Biochemist: The target is a polyketide biosynthesis acyl carrier protein from Actinomycetes: MNQVEQAVRAAIVEILPDLPAAEITRDKSLRDLGADSVDRVEIISLLLHRLERAEPISNFAHIPDIGALIEHLSRGNS

The starting nanobody, numbered sequentially along its chain, is: DVQLQASGGGSVQAGGSLRLSCVASQNILRFKSLGWYRQVPGSQRERVALILGGSTTYAGSVEGRFTISRDNAKNSIYLQMNNLKPEDSAVYYCRAFSFGVYWGQGTQVTVSS

Computed backbone of the complex, before any changes:
Amino acid sequence: MNQVEQAVRAAIVEILPDLPAAEITRDKSLRDLGADSVDRVEIISLLLHRLERAEPISNFAHIPDIGALIEHLSRGNS
Amino acid sequence: DVQLQASGGGSVQAGGSLRLSCVASQNILRFKSLGWYRQVPGSQRERVALILGGSTTYAGSVEGRFTISRDNAKNSIYLQMNNLKPEDSAVYYCRAFSFGVYWGQGTQVTVSS
């Protein structure tokens, strides 16, 4: 599991502490996992901070699932 | 590190009121959001009330009955719970968010019919 995937999984569990880690699969959206709009903004904010990315949260509005989220964050920090 | 200490829970008859308090070990102005959550055994925690960017929001089930507030001088947030119902019985947690999530220990609220 790469560093970005580890960070994504950790951020999700931190914001949704009652969620079993096994439920986090690449084909699920954050909404499928029970994240509301506040939860989703918090997860993305943690990720941007921890991965030192300087991009707007609006870039994430069209990301359909956790796999796509990991892929987006794995593309160079440009 | 950040410590949050919640208090003010207890037993009350339906229709009654309680006020929960949460004291932070650090200045609460540093947090992006401050909130109250509740949990019954076997369920995930439900957001009840939130202060975010100067605005407040509430779960639909408590809107009009609960009020979140803060006192920056006392590093405290509060939840005023009015017209309590048996379904409000839960452990209530205060929570702070910034570049991490910080939870209080919880305080039990029990509402009898």

Structural biologist: All structures and binding outcomes here are computed predictions, not measurements.

Biochemist: What does proline in place of the binder's Phe97, in CDR3, do?

Structural biologist: It is predicted to impair binding greatly. Phe97 rests against the target's Ile15, Glu42 and Leu46, whereas the variant has no reliable docked position. Proline probably both removes that nonpolar cover and constrains the loop's backbone.

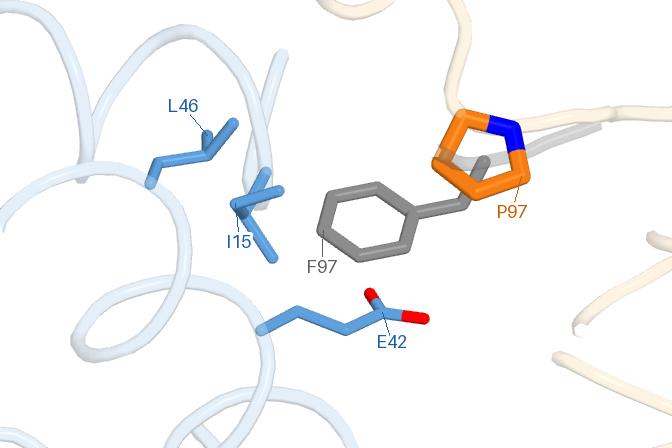
Proline in place of Phe97, overlaid on the earlier pose by Ile15, Glu42 and Leu46, with the old side chain gray, the new one orange and target residues blue. Here and below, any dashes link polar atoms that lie close in one sampled model; some don't hold up in repeat predictions, and the text doesn't count them.

Biochemist: And methionine in place of Gly100, in the same loop?

Structural biologist: That variant is expected to be a much weaker binder. Both residues only graze the target's Glu14, Leu46 and Arg50, so the contacts don't explain it. The loop may need a backbone shape that glycine adopts most easily.

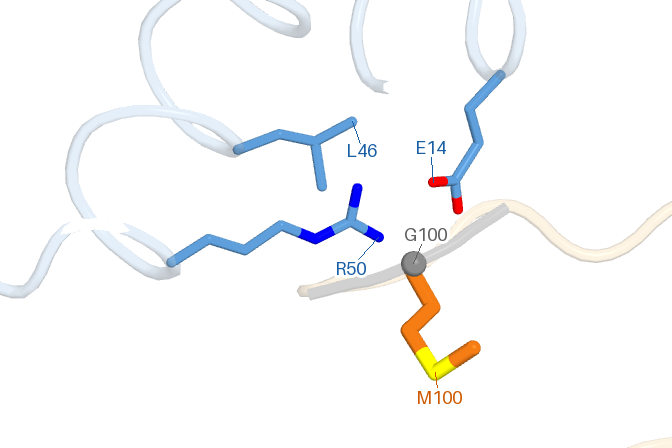
Methionine in place of Gly100, with the target's Glu14, Leu46 and Arg50.

Biochemist: How about glycine in place of Ser33 in CDR1, phenylalanine in place of Leu50 in CDR2, and alanine in place of Gly100?

Structural biologist: Together they are computed to be strongly unfavorable. Position 33 loses its faint touch on the target's Glu42, and position 100 its touch on Arg50. Phe50 meets the target's Val38 as leucine did, now joined by the binder's Leu52. In the framework, Arg45 loses its salt bridge to the target's Asp18, and Trp103 leaves the target's Pro17. No single mutation can be blamed.

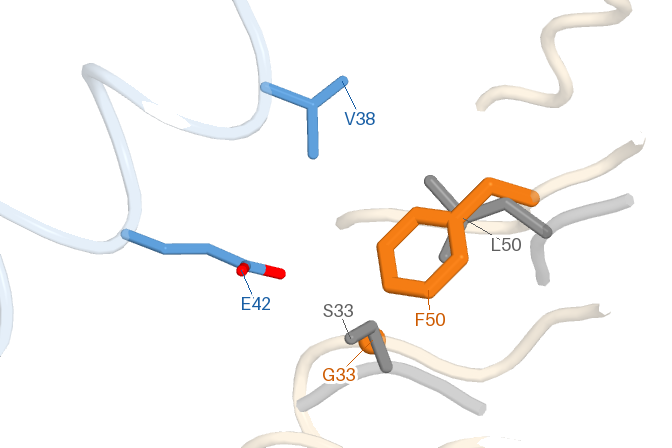
Phenylalanine in place of Leu50 and glycine in place of Ser33, with the target's Val38 and Glu42.

Biochemist: What about histidine in place of Phe99, in CDR3?

Structural biologist: Predicted binding is essentially unchanged. Either ring lies against the target's His49, suggesting that this spot accepts a polar ring too. The binder's Lys32 gains a hydrogen bond to the target's Ser45, but the starting design remains the running best.

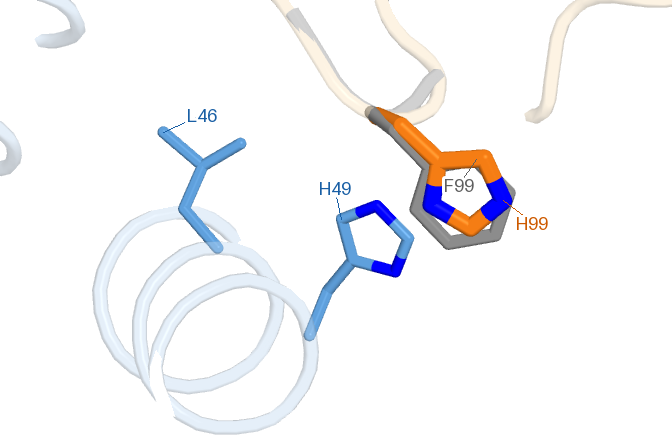
Histidine in place of Phe99, with the target's Leu46 and His49.

Biochemist: Suppose that histidine comes with threonine in place of Ser33 and serine in place of Gly54, in CDR2.

Structural biologist: This variant is predicted to bind far worse, and it has no dependable pose. Ser33 only brushed the target's Glu42, and Gly54 had no lasting contact. Since histidine alone was neutral, the other mutations or the combination are suspect, though the contacts can't say why.

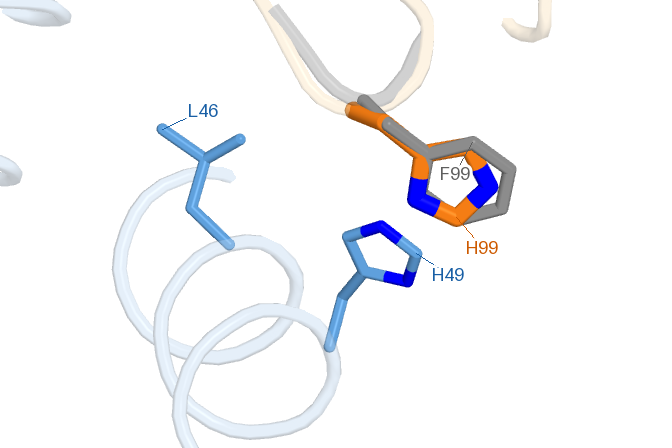
Histidine in place of Phe99, overlaid on the earlier pose by the target's Leu46 and His49.

Biochemist: Now take isoleucine in place of Leu52 in CDR2, with leucine in place of Phe97 and tyrosine in place of Ser98 in CDR3.

Structural biologist: The set is predicted to improve binding, and all three carry forward in the running best. Ile52 settles against the target's Val41 and Glu42, where leucine had no steady contact. Leu97 keeps the target's Glu42 and Leu46, though not Ile15 in this model. Tyr98 lies against the target's His49, whereas serine only skimmed Leu46.

The binder's Lys32 also comes to rest on the target's Ser45 and His49. Meanwhile the target's Asp18 trades its bonds with framework Gln39 and Arg45 for a hydrogen bond with Gln44. Broader packing along the helix plausibly helps, but this variant can't divide the credit.

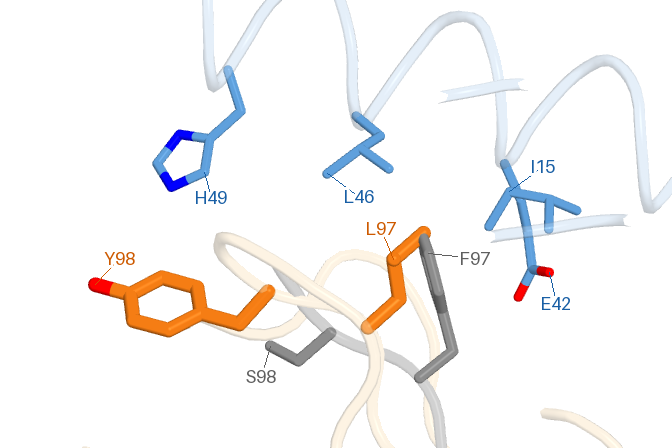
Leucine in place of Phe97 and tyrosine in place of Ser98, with the target's Ile15, Glu42, Leu46 and His49.

Biochemist: From there, what happens with glycine in place of Arg95, at the base of CDR3?

Structural biologist: It is computed to be highly unfavorable. Arg95 forms a salt bridge with the target's Glu42, and with glycine no convincing complex emerges. That charge pair probably anchors the loop, although glycine might also loosen its backbone.

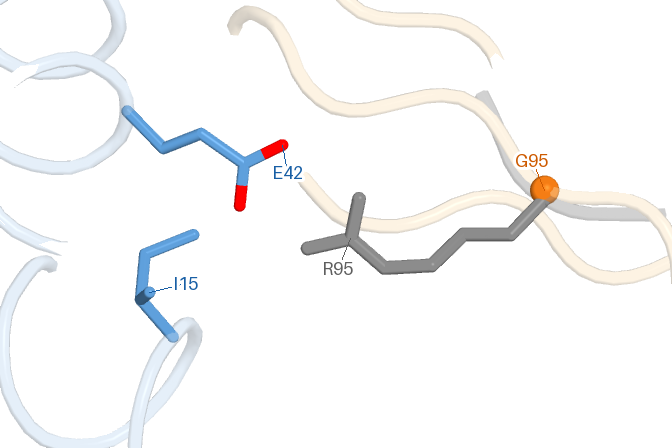
Glycine in place of Arg95, overlaid on the earlier pose by the target's Ile15 and Glu42.

Biochemist: And tryptophan in place of Phe99?

Structural biologist: The variant is expected to be a stronger binder and becomes the running best. Phe99 already lies against the target's His49 and makes a backbone hydrogen bond with Arg50. Tryptophan keeps these and also packs against Arg50. Its larger ring seems to supply reach that phenylalanine and histidine lack, and aromatic faces generally pair well with arginine.

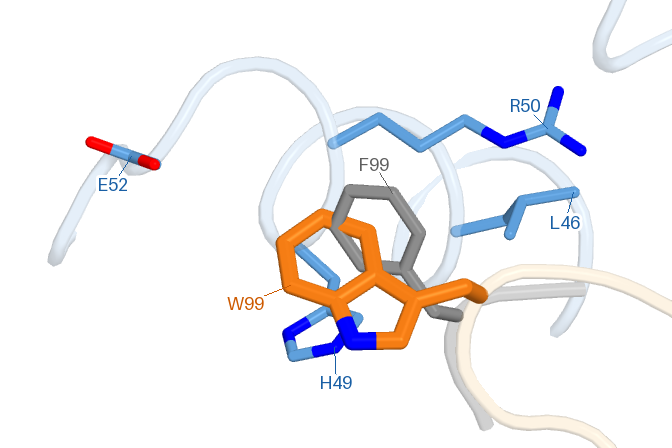
Tryptophan in place of Phe99, with the target's Leu46, His49, Arg50 and Glu52.

Biochemist: What does isoleucine in place of Thr57, in CDR2, do?

Structural biologist: It is computed to be about neutral and isn't kept. Both residues touch the target's Val38. Both are branched near the backbone, so threonine may already provide the useful contact.

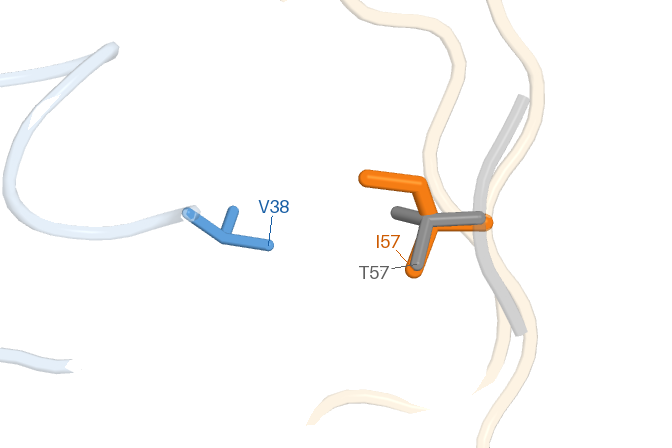
Isoleucine in place of Thr57, with the target's Val38.

Biochemist: How about threonine in place of Arg95, tyrosine in place of Trp99 and lysine in place of Gly100?

Structural biologist: That combination is predicted to impair binding severely, and no trustworthy pose is found. Threonine can't form the salt bridge to the target's Glu42, tyrosine offers a smaller ring to the target's His49 and Arg50, and lysine brings positive charge near that arginine. Any of these could contribute.

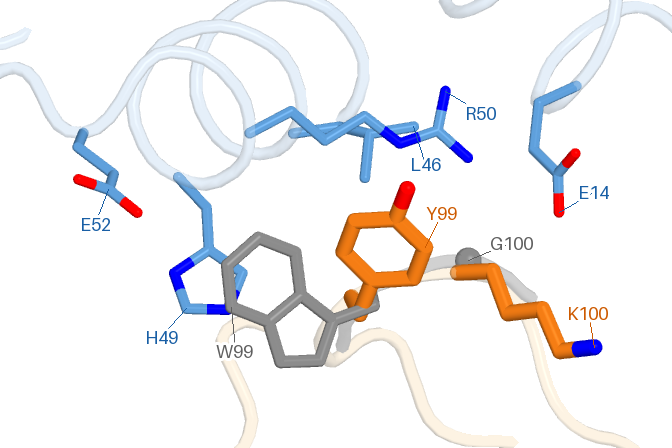
Tyrosine in place of Trp99 and lysine in place of Gly100, overlaid on the earlier pose by the target's Glu14, Leu46, His49, Arg50 and Glu52.

Biochemist: And proline in place of Gly100, alone?

Structural biologist: Expect a far weaker binder, according to the prediction. Proline still grazes the target's Glu14 and Arg50 but no longer Leu46. The binder's Trp99 gains the target's Ser45 and Leu46, while Leu97 loses Leu46, Lys32 loses His49 and Gln44 loses its hydrogen bond to Asp18. This rearrangement fits the idea that glycine permits the loop's preferred shape.

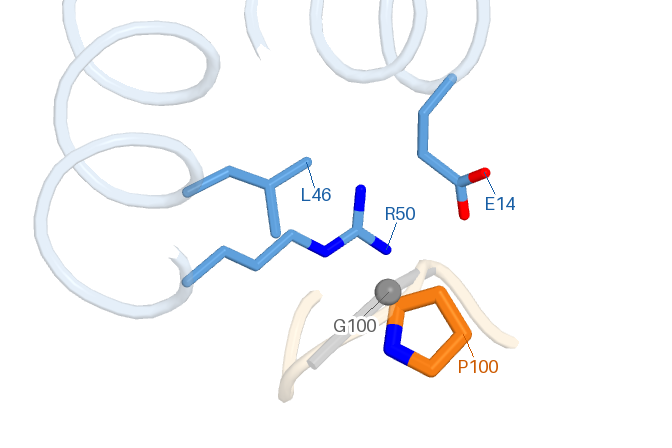
Proline in place of Gly100, with the target's Glu14, Leu46 and Arg50.

Biochemist: What about methionine in place of Leu97?

Structural biologist: It is predicted to bind much worse. In the running best, Leu97 reaches the target's Ile15 as well as Glu42 and Leu46, and methionine misses Ile15. The binder's Lys32, Tyr98 and Trp99 also lose their packing on the target's Ser45, His49 and Arg50, respectively. Being nonpolar apparently isn't enough: a flexible, unbranched chain may seat the loop less well.

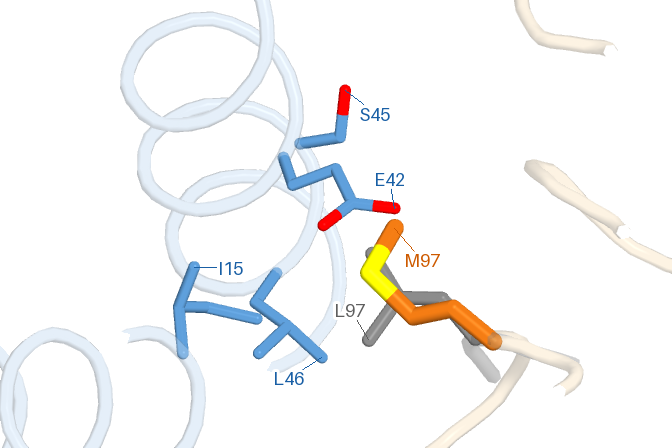
Methionine in place of Leu97, with the target's Ile15, Glu42, Ser45 and Leu46.

Biochemist: And valine in place of Tyr98?

Structural biologist: The mutation is computed to be very unfavorable. Tyrosine lies against the target's His49, while valine merely brushes Leu46. The binder's Lys32 also loses His49, Leu97 loses Ile15 and Trp99 stops packing on Arg50. The ring may therefore help position its neighbors.

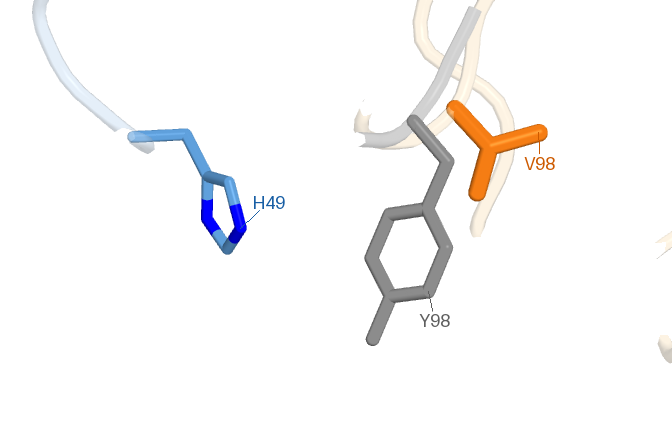
Valine in place of Tyr98, with the target's His49.

Biochemist: In CDR1, what does serine in place of Lys32 do?

Structural biologist: It is predicted to impair binding. Serine makes a hydrogen bond to the target's His49 but gives up lysine's packing on Ser45 and His49, and the binder's Leu97 slips from the target's Ile15. Lysine's hydrocarbon stretch appears to be worth more here than that polar link.

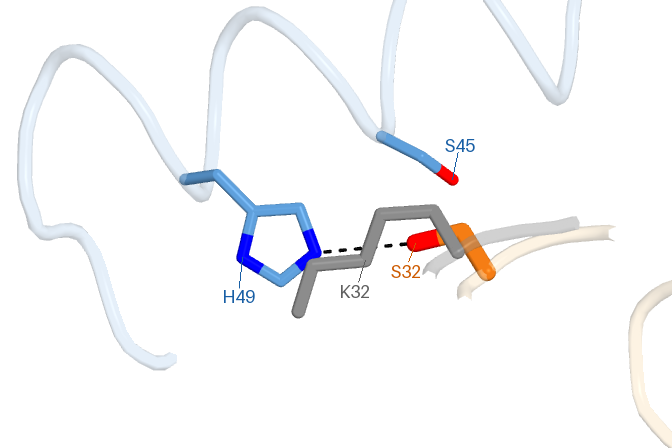
Serine in place of Lys32, with the target's Ser45 and His49.

Biochemist: What if serine returns in place of Tyr98?

Structural biologist: The result is expected to be a much weaker binder. Serine only skims the target's Leu46 and His49, and the binder's Leu97 again loses Ile15. This reversal isolates one of the earlier three mutations and shows that tyrosine matters to the prediction, at least in the running best.

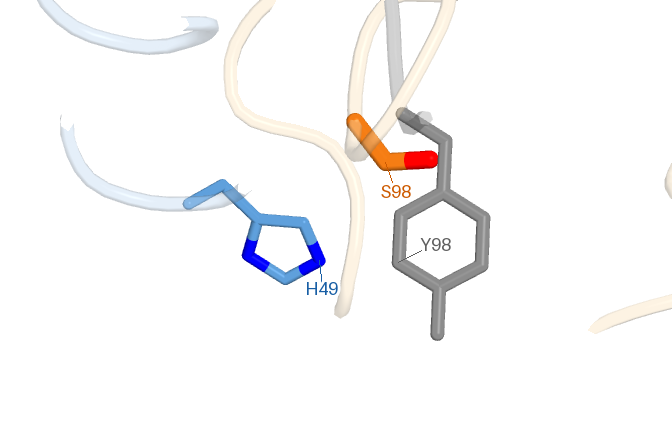
Serine in place of Tyr98, with the target's His49.

Biochemist: And asparagine in place of Tyr98?

Structural biologist: Binding is predicted to be far worse here too. Asparagine makes only glancing contact with the target's Leu46 and His49. The binder's Ser33 gains packing on the target's Glu42, but the same neighboring contacts vanish as with valine. Smaller side chains, polar or not, seem unable to replace the ring.

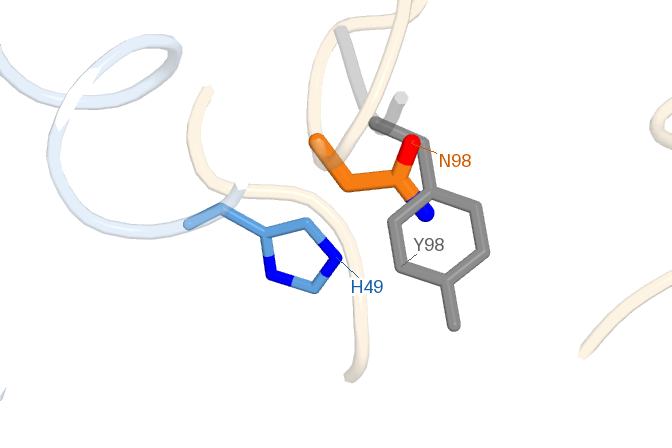
Asparagine in place of Tyr98, with the target's His49.

Biochemist: How does leucine in place of Lys32 fare?

Structural biologist: It is predicted to bind better and becomes the running best. Leucine keeps lysine's packing on the target's Ser45 and His49 and adds Leu46. Taken with the serine result, this suggests that the position needs nonpolar bulk and can do without the charge.

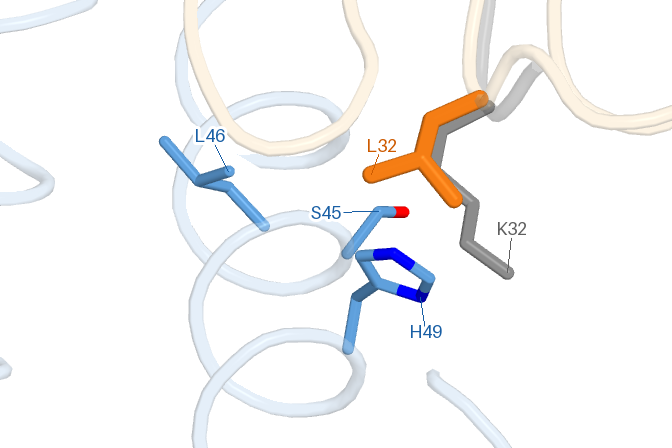
Leucine in place of Lys32, with the target's Ser45, Leu46 and His49.

Biochemist: And histidine in place of Leu97?

Structural biologist: That is computed to be strongly unfavorable. Leucine nestles among the target's Ile15, Glu42 and Leu46, whereas the histidine variant has no well-defined pose. Phenylalanine was accommodated in the starting design, so polarity beside the target's nonpolar residues is a likelier cause than the ring itself.

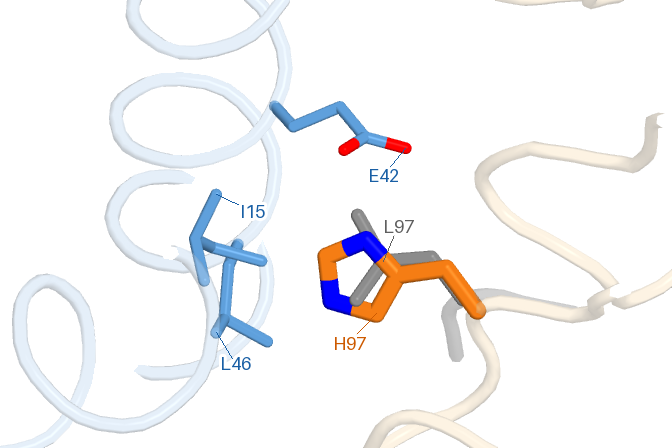
Histidine in place of Leu97, with the target's Ile15, Glu42 and Leu46.

Biochemist: Which design is best overall?

Structural biologist: The one carrying Leu32, Ile52, Leu97, Tyr98 and Trp99. It is predicted to bind far better than the start, with a confidently modelled interface: DVQLQASGGGSVQAGGSLRLSCVASQNILRFLSLGWYRQVPGSQRERVALIIGGSTTYAGSVEGRFTISRDNAKNSIYLQMNNLKPEDSAVYYCRALYWGVYWGQGTQVTVSS

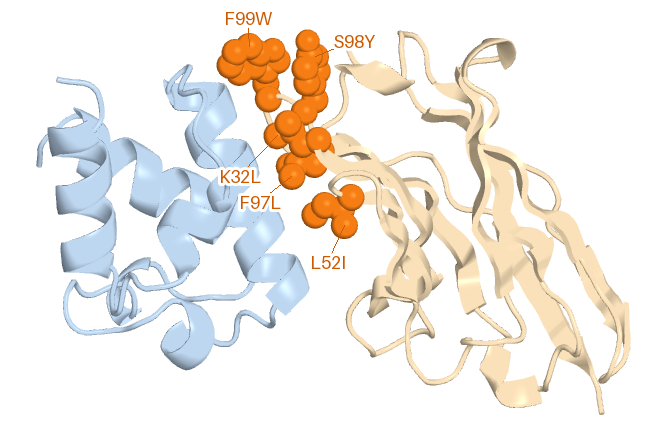
The whole final complex, with the target pale blue, the binder pale orange and side chains that differ from the start as orange spheres.

Biochemist: So what does this target want from a binder?

Structural biologist: The predictions favor shaped, nonpolar cover along the target's helix from Val41 to Arg50. The binder's Leu97 sits among the target's Ile15, Glu42 and Leu46, and Leu32 covers Ser45, Leu46 and His49. Large rings suit the helix's end, with Tyr98 on His49 and Trp99 on His49 and Arg50. Ile52 meets the target's Val41 and Glu42, though it was never changed alone.

They also favor keeping the binder's Arg95 paired with the target's Glu42, to which Ser33 adds a hydrogen bond. At the edges, framework Arg47 forms salt bridges with the target's Asp36 and Asp39, Gln44 hydrogen-bonds to Asp18, and Val101 makes a backbone hydrogen bond with Glu14, although those positions were never varied.

The predictions argue against removing the binder's Arg95, shrinking position 32 to serine, putting a small side chain at 98, or placing proline, methionine or histidine at 97. They also favor leaving Gly100 alone, even though it hardly meets the target.